The target is a DUF4242 domain-containing protein from Rhodobacterales: MSLQLLCRLDTTDPAALRAALSDDAEDQRNAGLSLLQLWTEDGANTLWCLFEANDRAKAEAWLQRAAADTHGRRAGVTGSQAHFLRTA

The starting binder is a nanobody: EVQLVESGGGLVQPGGSLRLSCAASGFTIGDYSMSWVRQAPGKGLEWVSYISRGDGTTNYADSVKGRFTISRDNSKNTLYLQMNSLRAEDTASYYCARFAVGGFHFDVWGQGTLVTVSS

This is the structural model for those sequences.
Amino acid sequence: MSLQLLCRLDTTDPAALRAALSDDAEDQRNAGLSLLQLWTEDGANTLWCLFEANDRAKAEAWLQRAAADTHGRRAGVTGSQAHFLRTA
Amino acid sequence: EVQLVESGGGLVQPGGSLRLSCAASGFTIGDYSMSWVRQAPGKGLEWVSYISRGDGTTNYADSVKGRFTISRDNSKNTLYLQMNSLRAEDTASYYCARFAVGGFHFDVWGQGTLVTVSS
């Protein structure tokens, strides 16, 4: 059973956040993450993304790097959730 | 009442060493993933290192790997960054930050400590 990572990102600028996630694709791949689905929450400035995660430790490292970049350079993130999941 | 306070910054020559401390209050440091994040003058934030909650797994940015070591002392509720083989490009304000449990952001930041690497 593969490990999955589900993220919720609240943002003041959803278009900038989508662009930042797209620009980050190589770093995601190097962290063993494959984007399976990206949603915009209807009626809210919130993105949801689901990744397959091949390496828990690398995915956790990526979360730290991406969080720092989000605060400093990117996308107006005002709140977030991240959950590592397996099929029940 | 939740607080992070960095100390140990200063002026150091290239090739030198410096140890930063981050004292935590209002929470138990081992219950959270903790990071060092730096900001060079006029630049954005750059993540440096983390130590995971629980088992203490560490990770480093490529730019500091092999030179910097993150650690914590749970008895003193303190996070450390040992910086060796310092270079001019390591000049920055260094912040410790608490990663939100179940989140994708840092929810507590220190005020930072300045490290200047210069001849």
């Amino acid at each position: 059973m593969s490990l999955q990572l589900l993220c919720r990102l609240d943002t003041t600028d959803p278009a900038a956040l989508r662009a930042a996630l797209s620009d980050d694709a190589e770093d995601q791949r190097n962290a063993g993450l494959s984007l399976l689905q990206l949603w915009t929450e209807d009626g809210a400035n919130t993105l949801w993304c689901l990744f397959e995660a091949n390496d828990r430790a690398k995915a956790e490292a990526w979360l730290q790097r991406a969080a720092a970049d989000t605060h400093g350079r990117r996308a107006g993130v005002t709140g977030s959730q991240a959950h590592f999941l397996r099929t029940a | 009442e939740v607080q992070l306070v960095e100390s140990g910054g200063g002026l150091v020559q290239p090739g030198g060493s410096l140890r930063l401390s981050c004292a935590a209050s209002g929470f138990t440091i081992g219950d959270y993933s903790m990071s060092w994040v730096r900001q060079a003058p006029g630049k954005g934030l750059e993540w440096v290192s983390y130590i995971s909650r629980g088992d203490g797994t560490t990770n480093y940015a490529d730019s500091v790997k092999g030179r910097f070591t993150i650690s914590r002392d749970n008895s003193k509720n303190t996070l450390y960054l040992q910086m060796n083989s310092l270079r001019a490009e390591d000049t920055a304000s260094y912040y410790c930050a608490r990663f939100a449990v179940g989140g994708f952001h840092f929810d507590v930041w220190g005020q930072g400590t300045l490290v200047t690497v210069s001849s």

The site combines a target helix, carrying L63, Q64, A67 and A68, with strand residues including C7, L9 and S80 to A82. The binder's CDR3 reaches both, while CDR1, CDR2 and the framework lie along the helix. Numbering is sequential along each chain, with no antibody scheme. All structures and outcomes here are computed predictions, not measurements.

## Candidate 1: G102→D

In CDR3, G102 makes a backbone-to-backbone hydrogen bond with target A82. Aspartate here is expected to hurt. The model cannot place the binder reliably, perhaps because this stretch needs glycine's flexibility or tolerates charge poorly.

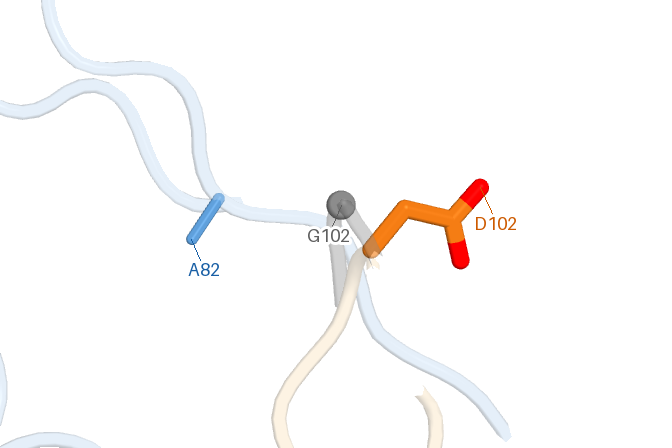
G102→D beside target A82, with the old residue gray, the new one orange and the target blue. Throughout, dashed lines are the polar contacts of just the one model drawn; a bond that most other predictions lack is treated as absent in the text.

## Candidate 2: F99→W, H105→N

CDR3's F99 rests on target L63 and Q64, while H105 hydrogen-bonds to target S80. The pair is about level by the score and is not kept. W99 also reaches target A67, but N105 loses the hydrogen bonds, so gains and losses may cancel.

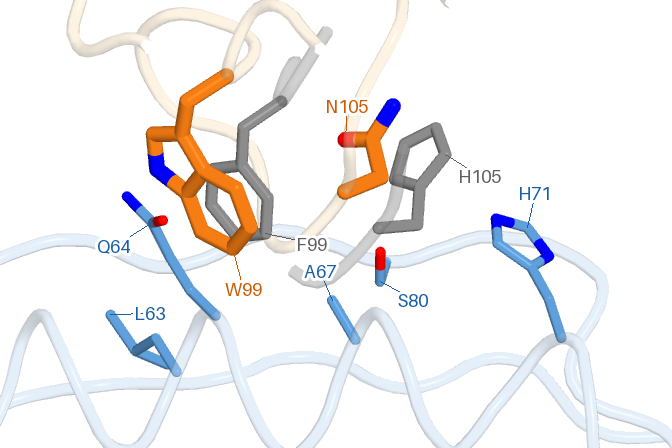
F99→W and H105→N with target L63, Q64, A67 and S80.

## Candidate 3: S35→A, F104→H, H105→K

CDR1's S35 hydrogen-bonds to target Q64, and H105 to target S80. CDR3's F104 sits in a pocket lined by target C7, L9, W62, L63, A66 and A67. By the model, this candidate is far less likely to bind. No dependable pose emerges. Polar histidine may suit the greasy pocket badly, though any of the replacements could contribute.

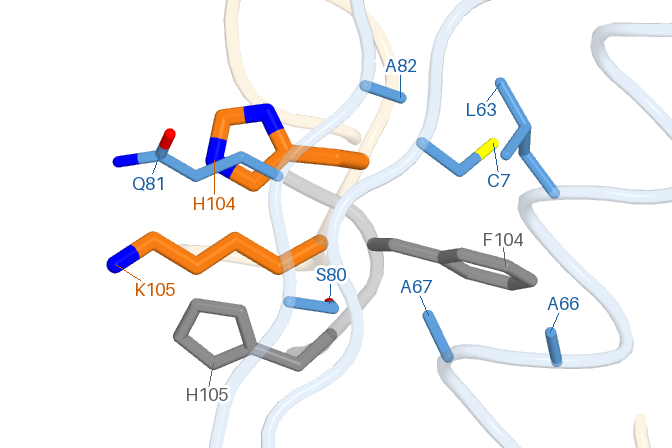
F104→H and H105→K with target C7, L63, A66 and S80.

## Candidate 4: N59→D, G102→F, F104→Y

CDR2's N59 grazes target A61, G102 bonds to the target strand, and F104 occupies the pocket. The combination is far inferior by the score, and its placement is uncertain. Crowding at binder position 102 or burying a hydroxyl at 104 could be responsible.

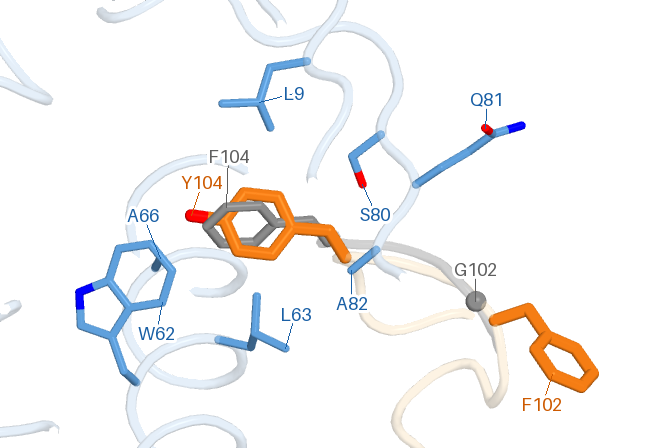
F104→Y and G102→F with target L9, W62, L63 and A82.

## Candidate 5: G103→R

CDR3's G103 only brushes target S80, Q81 and A82. Arginine is expected to hurt greatly, and the starting design remains the current lead. There is no reliable pose to interpret, but a long, charged side chain may be hard to accommodate beside the pocket.

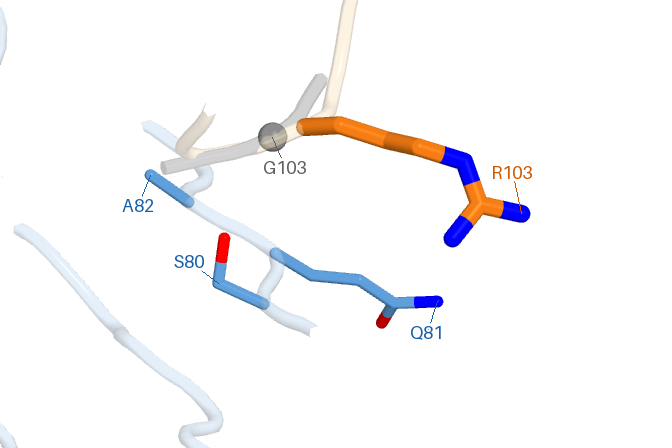
G103→R with target S80, Q81 and A82.

## Candidate 6: F104→W

Binder F104 fills the space between the target's helix and its strand residues C7 and L9. Tryptophan is superior by the score and gives a new current lead. W104 keeps the pocket contacts, adds target L21, F51 and H71, and hydrogen-bonds to the backbone of target L63. The larger ring probably fills the pocket better, and it supplies an NH donor that phenylalanine lacks.

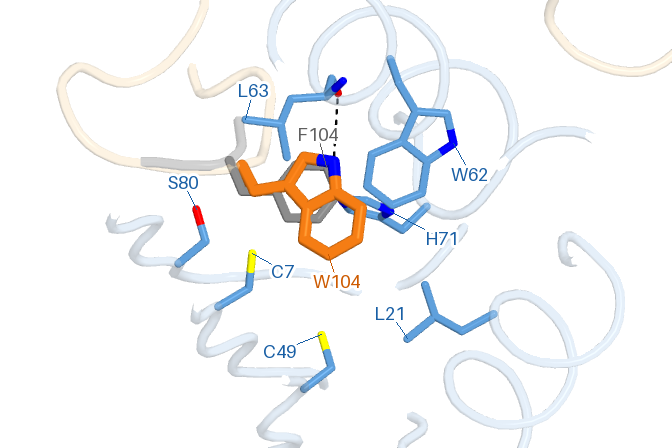
F104→W with target C7, L21, W62, L63 and H71.

## Candidate 7: G103→T, W104→F

G103 skims the target strand, and W104 reaches deep into the pocket. With both replaced, the model finds binding less likely. T103 remains peripheral, while F104 gives up target L21, F51 and the bond to L63, which plausibly explains the decline.

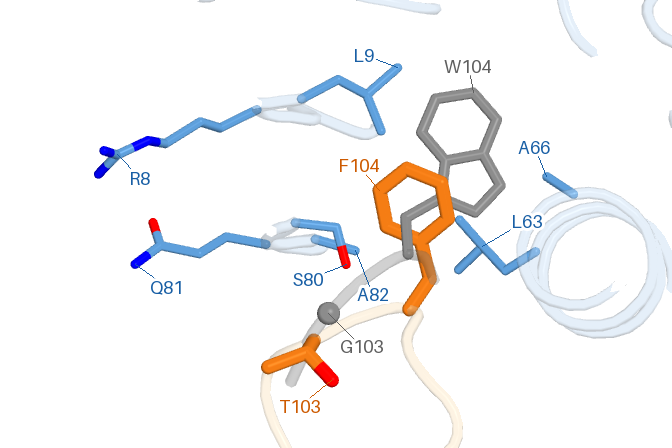
W104→F and G103→T with target L9, L63, A66 and S80.

## Candidate 8: Y50→F, F99→N, G103→A

CDR2's Y50 lies against target A61 and Q64, F99 covers target L63, Q64 and A67, and G103 borders the strand. Together these replacements are expected to hurt badly. The pose is unresolved, and loss of the F99 ring is one possible cause.

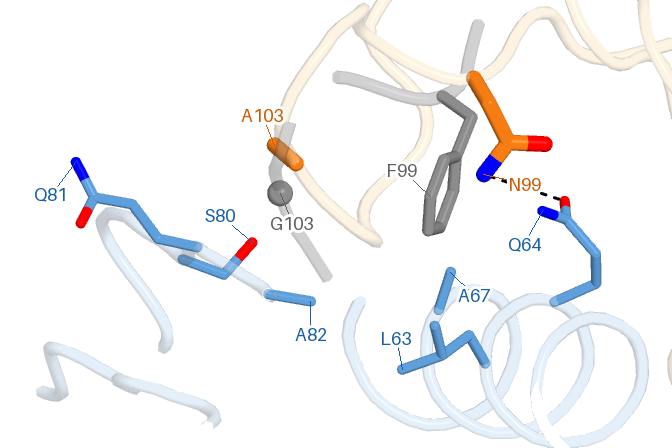
F99→N and G103→A with target L63, Q64, A67 and S80.

## Candidate 9: F99→L

Here F99, lying on target L63, Q64 and A67, is replaced alone. The result is far inferior by the score, with no trustworthy pose. Leucine is hydrophobic too, so the position seems to need the breadth of an aromatic ring.

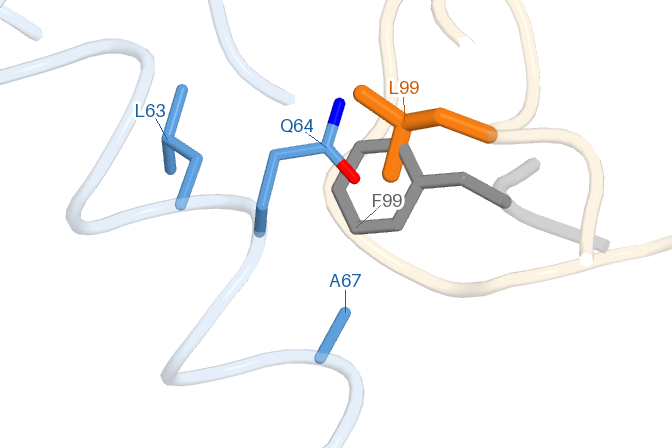
F99→L with target L63, Q64 and A67.

## Candidate 10: S33→A

CDR1's S33 makes only glancing contact with target Q64. By the model, alanine makes binding less likely. A33 touches the same residue just as lightly, so the contacts do not explain the loss.

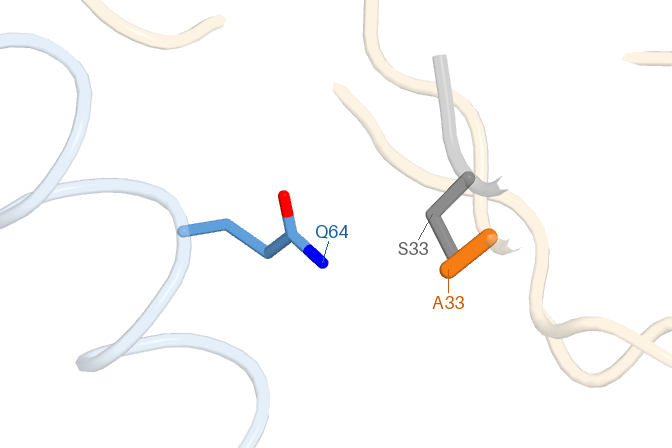
S33→A beside target Q64.

## Candidate 11: S35→N, F106→N

S35 bonds to target Q64, and CDR3's F106 covers target A67 and A68. The two asparagines are expected to hurt. The binder has no settled placement, and either a disturbed hydrogen bond or lost nonpolar packing could be why.

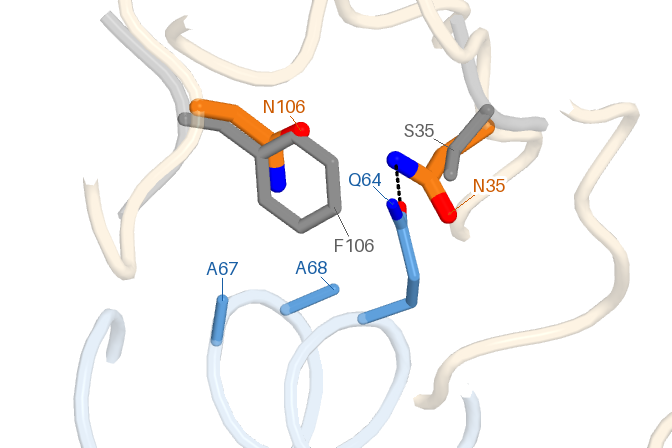
F106→N and S35→N with target Q64, A67 and A68.

## Candidate 12: F106→E

This time only F106, over target A67 and A68, changes. Binding is far less likely by the model, which offers no convincing pose. Glutamate would probably bury a charge against alanines that cannot compensate for it.

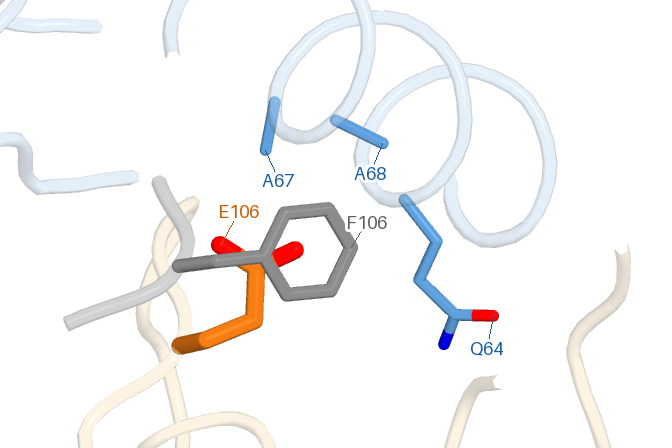
F106→E with target Q64, A67 and A68.

## Candidate 13: Y50→N, F106→W

Y50 contacts target A61 and Q64, while F106 lies farther along the helix at target A67 and A68. This candidate is far superior by the score and becomes the current lead. The pose shifts: N50 touches only target Q64, and W106 spans target Q64, A67 and A68. Framework W47 gains contact with target A61 and a hydrogen bond to Q64. A smaller residue at one end and a larger one at the other may seat the binder better on the helix.

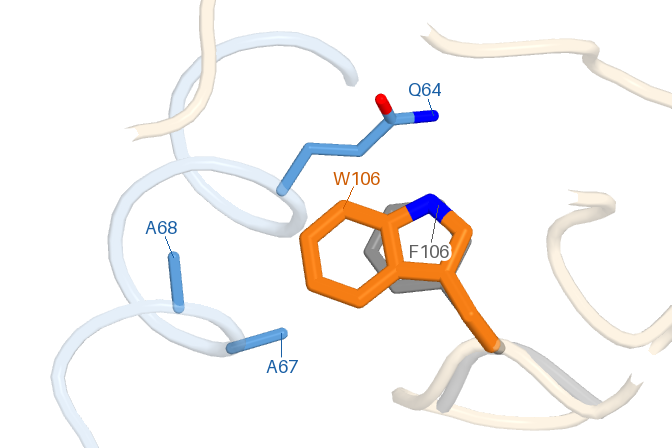
F106→W with target Q64, A67 and A68, the old binder overlaid on the new pose.

## Candidate 14: N50→Y, G103→L

N50 rests on target Q64, and G103 lightly meets target S80 to A82. The score is essentially unchanged, so the current lead stays. Y50 spreads over target A57, E60, A61 and Q64, and binder V101 gains target E60 and F84. Hydrogen bonds lost from binder S52 and N59 may offset these gains.

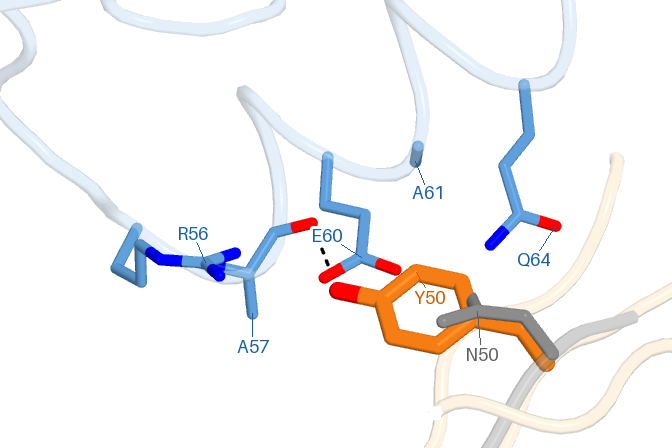
N50→Y with target R56, A57, E60, A61 and Q64.

## Candidate 15: N50→Y

Now N50, against target Q64, is replaced while G103 stays. On its own, tyrosine is expected to hurt severely. It hydrogen-bonds to target A57 and E60, but binder S33 loses its bond to target Q64 and framework L45 leaves target A68. Extra local contacts apparently cost fit elsewhere. Comparison with candidate 14 suggests that L103 compensates, despite hardly touching the target.

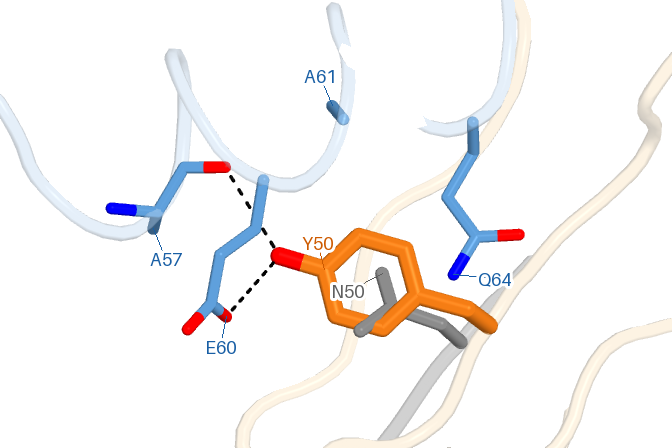
N50→Y with target A57, E60, A61 and Q64.

## Candidate 16: S35→L, S52→T, T57→R

S35 bonds to target Q64. In CDR2, S52 bonds to target E60 and T57 grazes target A57. By the score this trio is far inferior, and no clear pose forms. Leucine's side chain cannot make the S35 hydrogen bond, though its effect is not separable from the others.

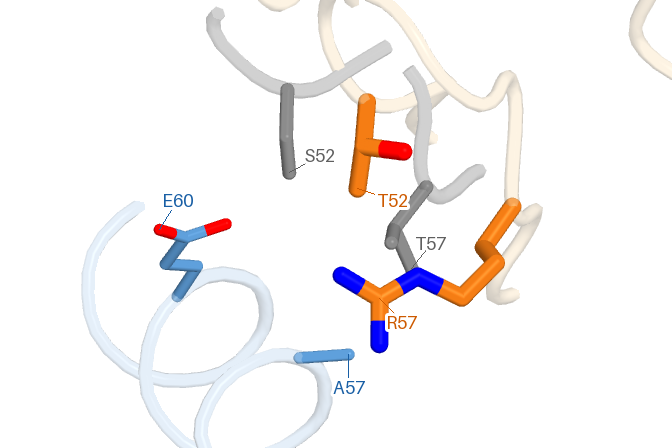
T57→R and S52→T with target A57 and E60.

## Candidate 17: N50→Y, G103→L, H105→R

N50 touches target Q64, while G103 and H105 sit loosely near target S80. The model finds this candidate more likely to bind, and it becomes the current lead. Its contacts resemble those of candidate 14, from which it differs only by R105. That points to arginine as the source of the gain, but it has no stable target contact to explain why.

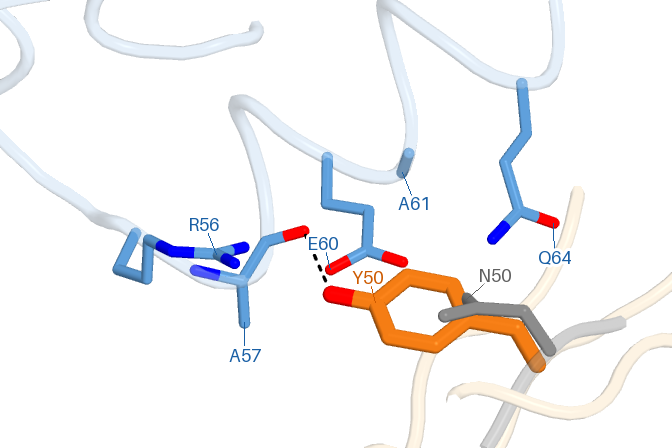
N50→Y against target R56, A57, E60, A61 and Q64.

## The resulting design

The best design overall is candidate 17: EVQLVESGGGLVQPGGSLRLSCAASGFTIGDYSMSWVRQAPGKGLEWVSYISRGDGTTNYADSVKGRFTISRDNSKNTLYLQMNSLRAEDTASYYCARFAVGLWRWDVWGQGTLVTVSS

It carries G103→L, F104→W, H105→R and F106→W, with position 50 back at tyrosine. It is far superior to the start by the score, and its interface is predicted with confidence.

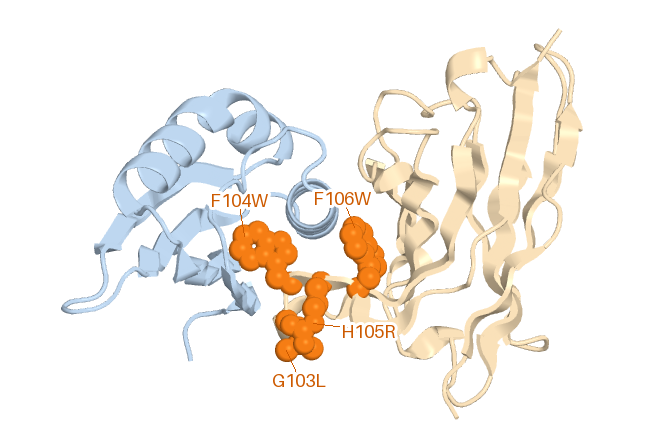
The whole final complex, with the target pale blue, the binder pale orange and side chains that differ from the start as orange spheres.

## What this target wants

The predictions favor three aromatic side chains in CDR3. Tryptophan at 104 fills the hydrophobic pocket and bonds to the backbone of target L63. A ring at 99 covers target L63 and Q64, and another at 106, tryptophan in the best design, covers target A67 and A68.

Around these, the predictions favor keeping binder G102 for its backbone bond to target A82, and binder S33, S35 and W47 as hydrogen-bond partners for target Q64. Binder position 50 depends on context: alongside W106, asparagine works with G103, whereas tyrosine keeps pace when paired with L103 and moves ahead when R105 is added.

The clearest things to avoid in the binder are acidic residues at 102 or 106, arginine at 103, leucine at 99 and alanine at 33. Histidine or tyrosine at 104 and replacements of S35 also fare poorly in the predictions, though they appear only alongside other changes.